Client: My target is a bacterial ABM domain-containing protein, with this sequence: MAVKIIIVRRVPREKEEDLRPLLLKMRALANTCPGYISGETLINYDDPEERLVISSWRALENWQDWVEDPRRRELQSQVDALLGSETLYSIYYNG

My starting design is a 65-residue minibinder: NLRERMIRDTIAEIESLIRQIRETSKKADGGSSEAQKKLENLIHDLIVDLIFLGMILNGDERTDV

Co-folded model of the target and the binder:
């Protein structure tokens, strides 16, 4: 069962340059993981520091394996430290 | 500036990974199962860096996960 993972994060303007290589590297890593389909980042028109990330995976199990990937955990830890908060995920599937 | 720095740093990391692959390959040829696992991990890291470099060169329009 395919899933879409929703992340809403706030990226202060002054942190964007440091964050970009981390997130891009994480995307590169995800492309080597089974079941990754695609992702996109949307910017809130009325609040440009707010980002909506939509990540698509072929199965929930694929995303769960990705979450536990040690390389992903290291990159995610750096992202969370840079932003000062934990990343929160919402899991959706087609009804 | 950021794009140039990312390219430069990634190329340096790729060069380092290639050196480590060469060294680890010698130990794996000697029969070390731990060297073989390390070699697999180094090759995976190299693949990730090549994908990353390709994203940078294409304008890094997909920066999410």
């Amino acid at each position: 069962m395919a899933v879409k993972i929703i992340i809403v994060r706030r990226v202060p303007r002054e942190k964007e340059e440091d964050l970009r290589p981390l997130l891009l590297k994480m995307r590169a890593l995800a492309n080597t993981c089974p079941g990754y389909i695609s992702g996109e980042t949307l910017i809130n028109y009325d609040d440009p520091e707010e980002r909506l990330v939509i990540s698509s995976w072929r199965a929930l199990e694929n995303w769960q394996d990705w979450v536990e990937d040690p390389r992903r955990r290291e990159l995610q830890s750096q992202v969370d430290a840079l932003l000062g908060s934990e990343t929160l995920y919402s899991i959706y599937y087609n009804g | 500036n950021l794009r140039e720095r990312m390219i430069r740093d990634t190329i340096a990391e790729i060069e380092s990974l290639i050196r480590q692959i060469r060294e680890t390959s010698k130990k794996a040829d000697g029969g070390s199962s731990e060297a073989q696992k390390k070699l697999e991990n180094l090759i995976h890291d190299l693949i990730v860096d090549l994908i990353f470099l390709g994203m940078i060169l294409n304008g890094d329009e997909r920066t999410d996960v």

Where does it sit?

Consultant: The site is mainly the target's helical stretch from Glu17 to Thr32, plus Trp66, Arg71 and neighbouring strand and loop residues. The binder meets it with two helices and a terminal loop. All structures and binding outcomes here are computed predictions, not measurements.

Client: The first round is L2R. In the binder's first helix, Leu2 rests against target Glu17 and Arg20. Does this swap raise binding?

Consultant: It doesn't; predicted binding is flat. Arg2 hydrogen-bonds to the target's Glu17 backbone and forms a salt bridge with Asp18, but leaves Arg20, apparently an even trade. Only improvements carry forward, so Leu2 stays.

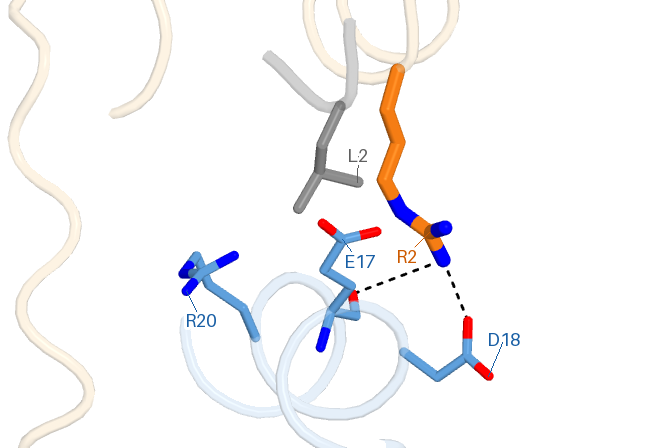
L2R beside target Glu17, Asp18 and Arg20, with the old side chain gray, the new one orange and target residues blue. Only one of the repeated predictions is pictured each time, with dashes for its possible hydrogen bonds; only those that persist from model to model count as bonds in the text.

Client: In the second helix, binder Asn41 makes a backbone hydrogen bond with target Arg71. Is it correct that N41E outperforms the best design so far?

Consultant: No, predicted performance is on par, and Asn41 stays. Glu41 only grazes Arg71, so its charge seems to find no useful partner.

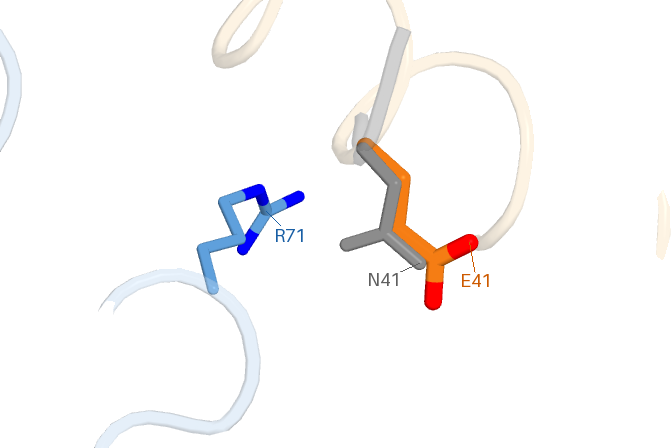
N41E beside target Arg71.

Client: Binder Glu13, in the first helix, pairs with target Lys25, while loop residue Arg62 lies near the similarly charged target Arg27. What is expected from E13D with R62E?

Consultant: Probably unchanged binding, so neither is kept. The shorter Asp13 loses the salt bridge, while Glu62 makes a backbone hydrogen bond with Arg27. Relieved repulsion may offset the loss, or both swaps may matter little.

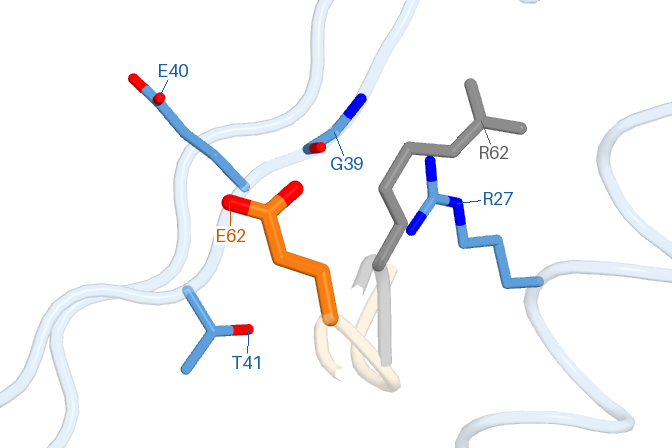
R62E beside target Arg27, Gly39, Glu40 and Thr41.

Client: Binder Arg5 brushes target Glu17, and Asp49, in the second helix, forms a salt bridge with target Lys25. Would R5K with D49E make the binder better?

Consultant: Probably not; it looks unchanged, and both are dropped. Lys5 has no lasting contact, and a few packing contacts elsewhere disappear. Glu49 keeps the bridge, suggesting that either acid can serve there.

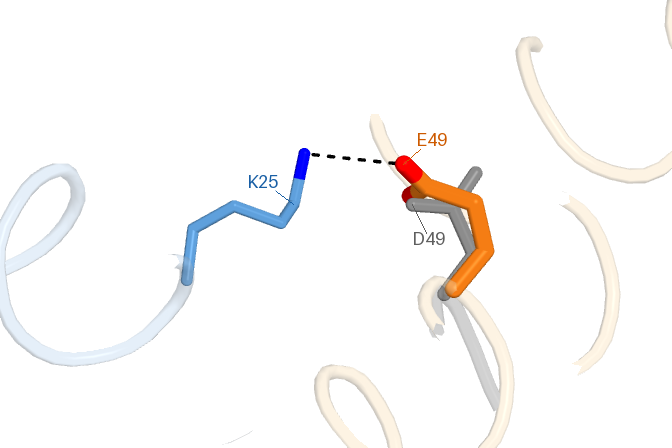
D49E beside target Lys25.

Client: Met55, in the binder's second helix, lies against target Leu24, Arg27 and Ala28. Does M55F strengthen or weaken the complex?

Consultant: It is predicted to strengthen it, giving the best design so far. Phe55 touches the same residues, while binder Leu2 slips off target Arg20. A rigid ring may fit this largely nonpolar patch well in this design, but the contacts alone don't explain the gain.

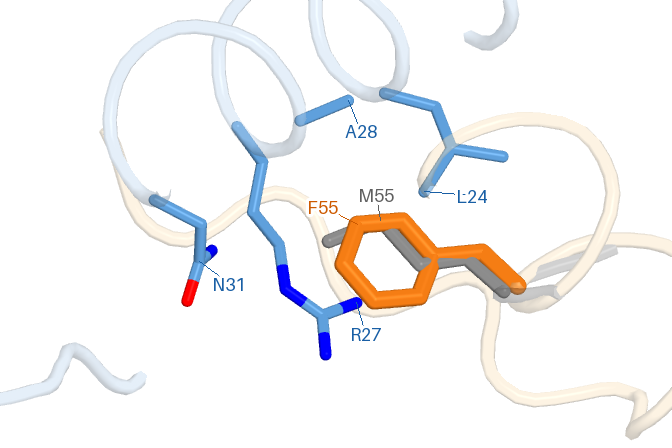
M55F beside target Leu24, Arg27, Ala28 and Asn31.

Client: Say whether N41F raises binding, given binder Asn41's backbone bond with target Arg71.

Consultant: It doesn't; computed binding is level, so Asn41 remains. Phe41 scarcely reaches Arg71, and its ring seems to have no surface to bury against.

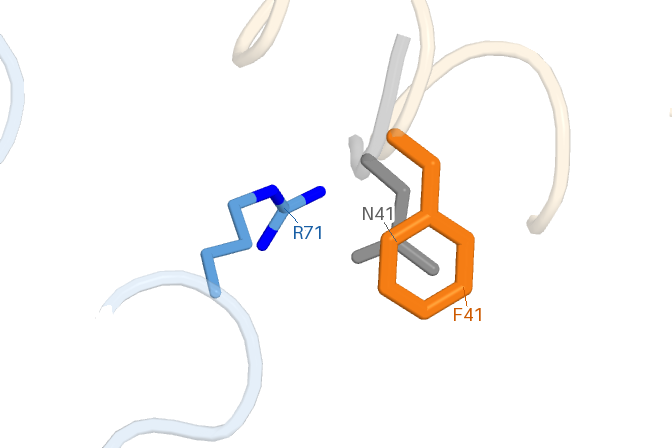
N41F beside target Arg71.

Client: Binder Asp45, in the second helix, forms a salt bridge with target Arg71. Is it fair to say D45Q outperforms the best design so far?

Consultant: No, it is predicted to underperform and is dropped. Gln45 has no stable target contact. Binder His44 gains a hydrogen bond to Arg71, but several contacts elsewhere go. A neutral amide probably cannot replace the charge pairing.

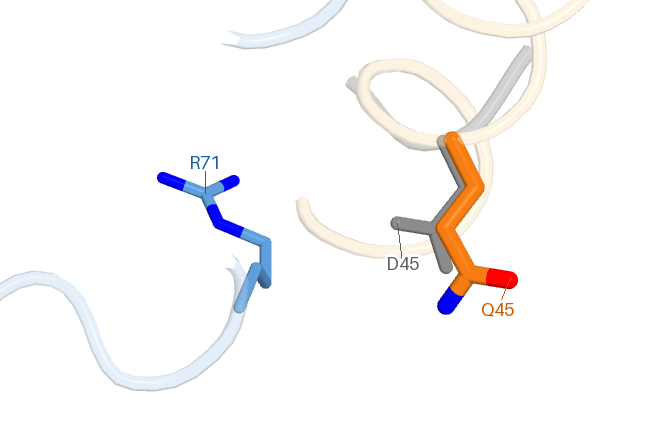
D45Q beside target Arg71.

Client: On the same helix, binder Phe52 touches target Leu24 and Lys25. What is the expected outcome of F52M?

Consultant: Probably improved binding, and this becomes the best design so far. Met52 keeps those contacts and reaches target Pro21. Binder Met6 also meets target Arg20, and binder Glu13 regains its bridge to Lys25. A slimmer, flexible side chain may let both helices settle against the target.

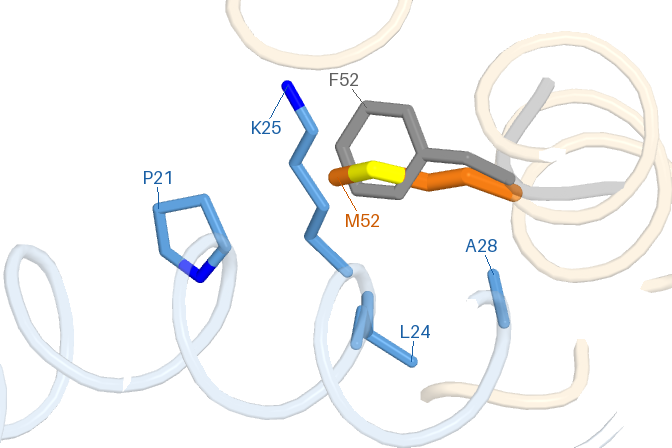
F52M beside target Pro21, Leu24, Lys25 and Ala28.

Client: Binder Leu2 touches target Glu17 and Arg20, and binder Met52 covers Pro21, Leu24 and Lys25. Would L2K with M52Y make the binder better?

Consultant: Probably not; it looks worse, so neither stays. Lys2 pairs with target Asp18, but Tyr52 misses Pro21, and binder Met6 and Glu13 lose their contacts. That fits the idea that a ring at 52 holds the first helix away, though this round can't separate the swaps.

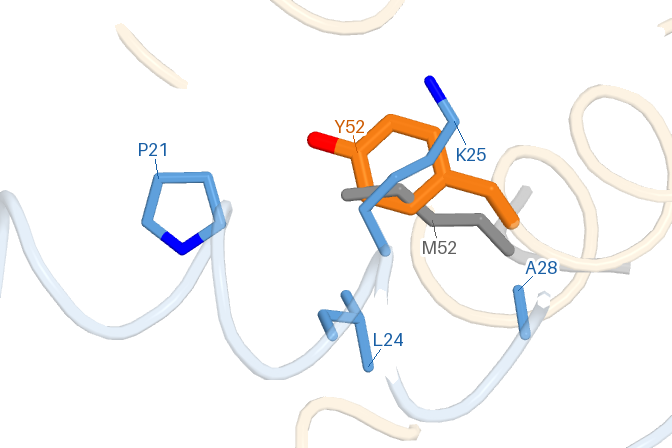
M52Y beside target Pro21, Leu24, Lys25 and Ala28.

Client: Binder Ile47, in the second helix, only skims target Thr32, as loop residue Asp64 does target Arg27. Does I47V with D64S strengthen or weaken the complex?

Consultant: Neither, in the prediction, so both are set aside. Val47 remains marginal, while Ser64 hydrogen-bonds to target Tyr36 and touches Gly39. Those new contacts apparently add little overall.

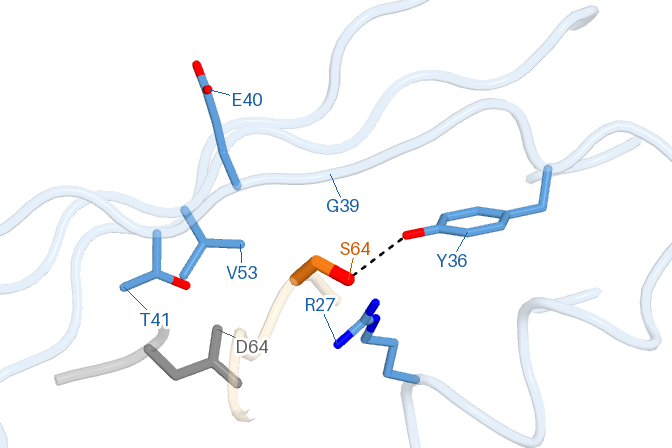
D64S near target Arg27, Tyr36 and Gly39, with the old binder laid onto the new pose.

Client: Binder Phe55 now rests on target Arg27 and Ala28. Does reversing the earlier swap, with F55M, raise binding?

Consultant: It doesn't; predicted binding is flat, and Phe55 stays. Met55 touches both residues plus target Leu24. The ring's earlier advantage may depend on its neighbours: with methionine at binder position 52, either side chain serves.

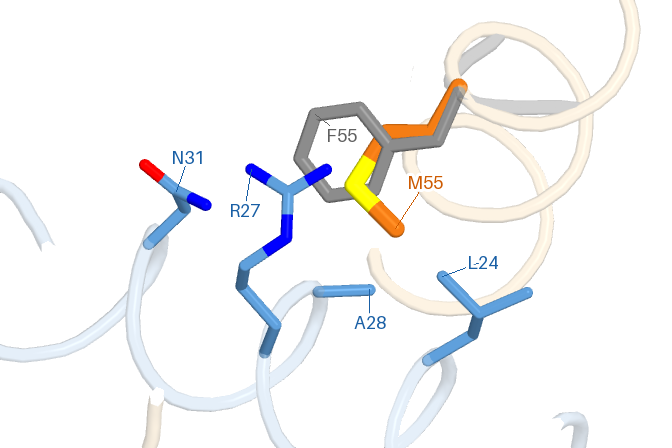
F55M beside target Leu24, Arg27, Ala28 and Asn31.

Client: N41D replaces binder Asn41, with its backbone bond to target Arg71. Is it correct that this outperforms the best design so far?

Consultant: No, it is modelled as on par and isn't kept. Asp41 retains that bond and adds a salt bridge to Arg71. Perhaps another acid offers little when binder Asp45 already pairs with that arginine.

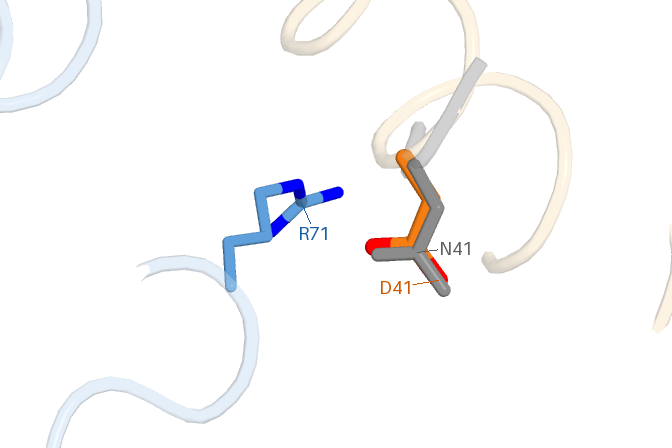
N41D beside target Arg71.

Client: Met6, in the binder's first helix, nestles against target Arg20 and Pro21. What should I expect from M6W?

Consultant: Probably diminished binding, so Met6 stays. Trp6 touches the same residues, but binder Leu2 loses contact with Arg20. The bulky indole may crowd this end of the helix.

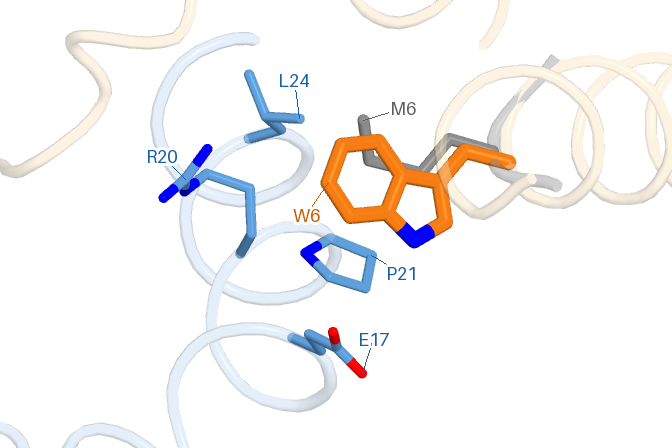
M6W beside target Glu17, Arg20, Pro21 and Leu24.

Client: In the binder's loop, Glu61 forms a salt bridge with target Arg20, and Val65 currently has no settled contact. Would E61L with V65I make the binder better?

Consultant: Probably, yes, and both enter the best design so far. Leu61 lies against Arg20 and makes a backbone hydrogen bond with it. Ile65 makes one with target Arg9 and tucks among Leu23, Met26, Arg27, Ala30, Tyr36 and Trp66. Filling that mostly hydrophobic pocket plausibly anchors the loop, though neither swap can be credited alone.

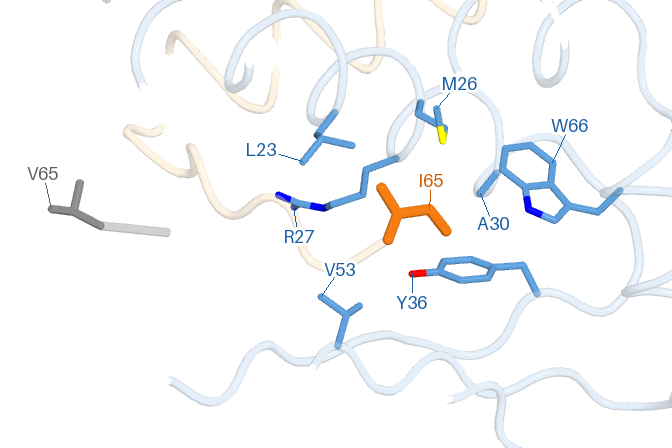
V65I near target Leu23, Met26, Tyr36 and Trp66, with the old binder laid onto the new pose.

Client: Binder Arg62 touches target Arg27 and makes a backbone bond with it despite their like charges, while Ile65 occupies that pocket. Does R62V with I65L strengthen or weaken the complex?

Consultant: It is predicted to do neither, so the pair is dropped. Val62 keeps the bond without the repulsion. Leu65 still bonds with target Arg9, but its packing shrinks to Met26 and Trp66. Gains and losses may cancel.

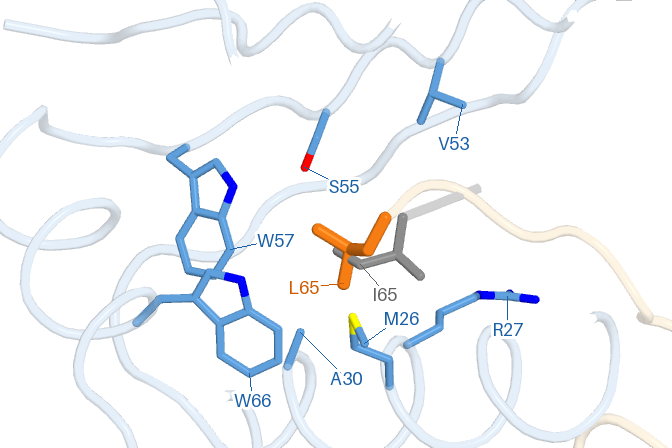
I65L near target Met26, Arg27, Ala30 and Trp66.

Client: Binder Leu61 leans on target Arg20 and makes a backbone bond with it. Say whether L61D raises binding.

Consultant: It doesn't; expected binding is unchanged, and Leu61 stays. Asp61 keeps both interactions and adds a salt bridge to Arg20. This suggests position 61 needn't be hydrophobic, and that the backbone bond may matter more.

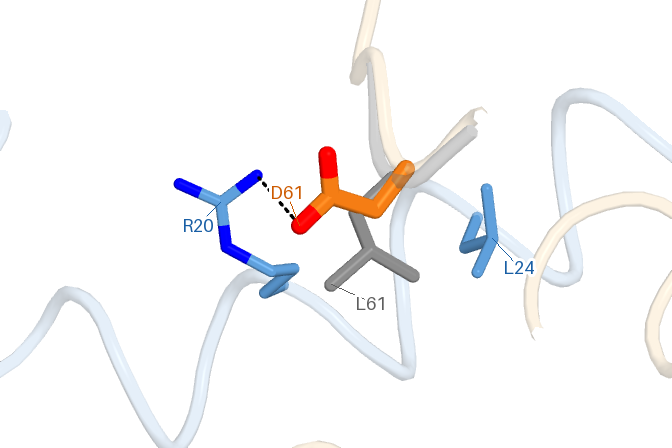
L61D beside target Arg20 and Leu24.

Client: In the loop, binder Thr63 touches target Arg20 and Leu23, and Ile65 fills the pocket. Does T63G with I65Q outperform the best design so far?

Consultant: No, it underperforms in the prediction and is discarded. Gly63 trades its packing for a backbone bond with target Thr41. Gln65 hydrogen-bonds with target Tyr36 and Trp66 but loses Arg9, Leu23 and Met26. A polar amide in a greasy pocket, a loop loosened by glycine, or both could be responsible.

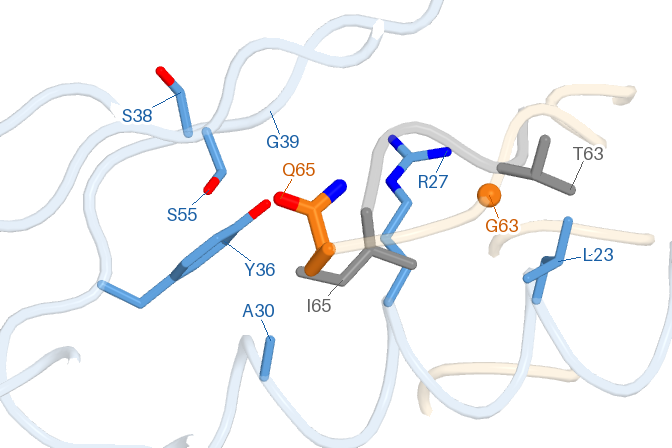
I65Q and T63G near target Leu23, Arg27, Ala30 and Tyr36.

Client: Binder Asp60, also in the loop, forms a salt bridge with target Arg27. What is the expected outcome of D60W?

Consultant: Probably greatly diminished binding, so Asp60 stays. Trp60 finds no steady partner, and binder Leu61 loses its hold on target Arg20. The bridge likely helps position the loop, although tryptophan's bulk may also disturb it.

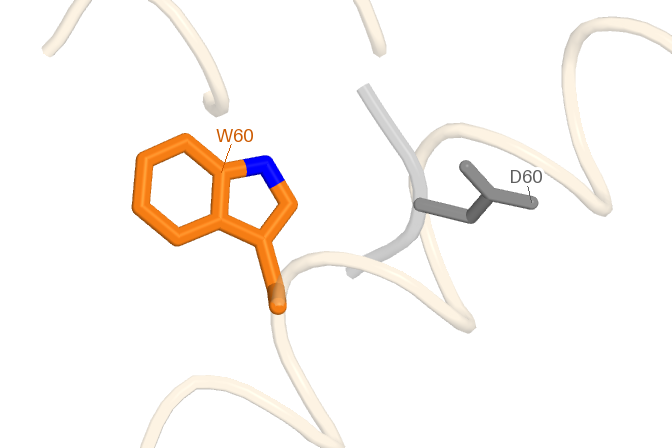
D60W, with the old binder laid onto the new pose.

Client: Which design comes out best overall?

Consultant: The one carrying F52M, M55F, E61L and V65I. It is predicted to bind far better than the start, with a confidently modelled interface. Its sequence is: NLRERMIRDTIAEIESLIRQIRETSKKADGGSSEAQKKLENLIHDLIVDLIMLGFILNGDLRTDI

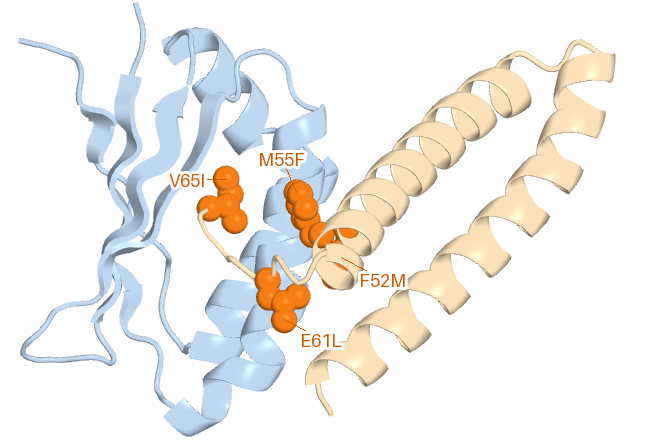
The final complex, with the target pale blue, the binder pale orange and side chains that differ from the start as orange spheres.

Client: So what does this target want from a binder?

Consultant: The predictions favor a hydrophobic helix face, made of binder Val48, Ile51, Met52, Phe55 and Ile56, against the target helix around Leu24 and Ala28. Flexible methionine suits position 52, and alongside it, 55 accepts phenylalanine or methionine. They also favor isoleucine or leucine at 65, in the pocket by target Met26 and Trp66, and acids at 45 and 60 to pair with target Arg71 and Arg27, respectively.

They argue against removing those acids or placing bulky rings at binder positions 6, 52 or 60, and against combining glycine at 63 with glutamine at 65. Extra salt bridges from positions 2, 41 and 61 bring no predicted gain, so a new contact alone is no reason to keep a swap.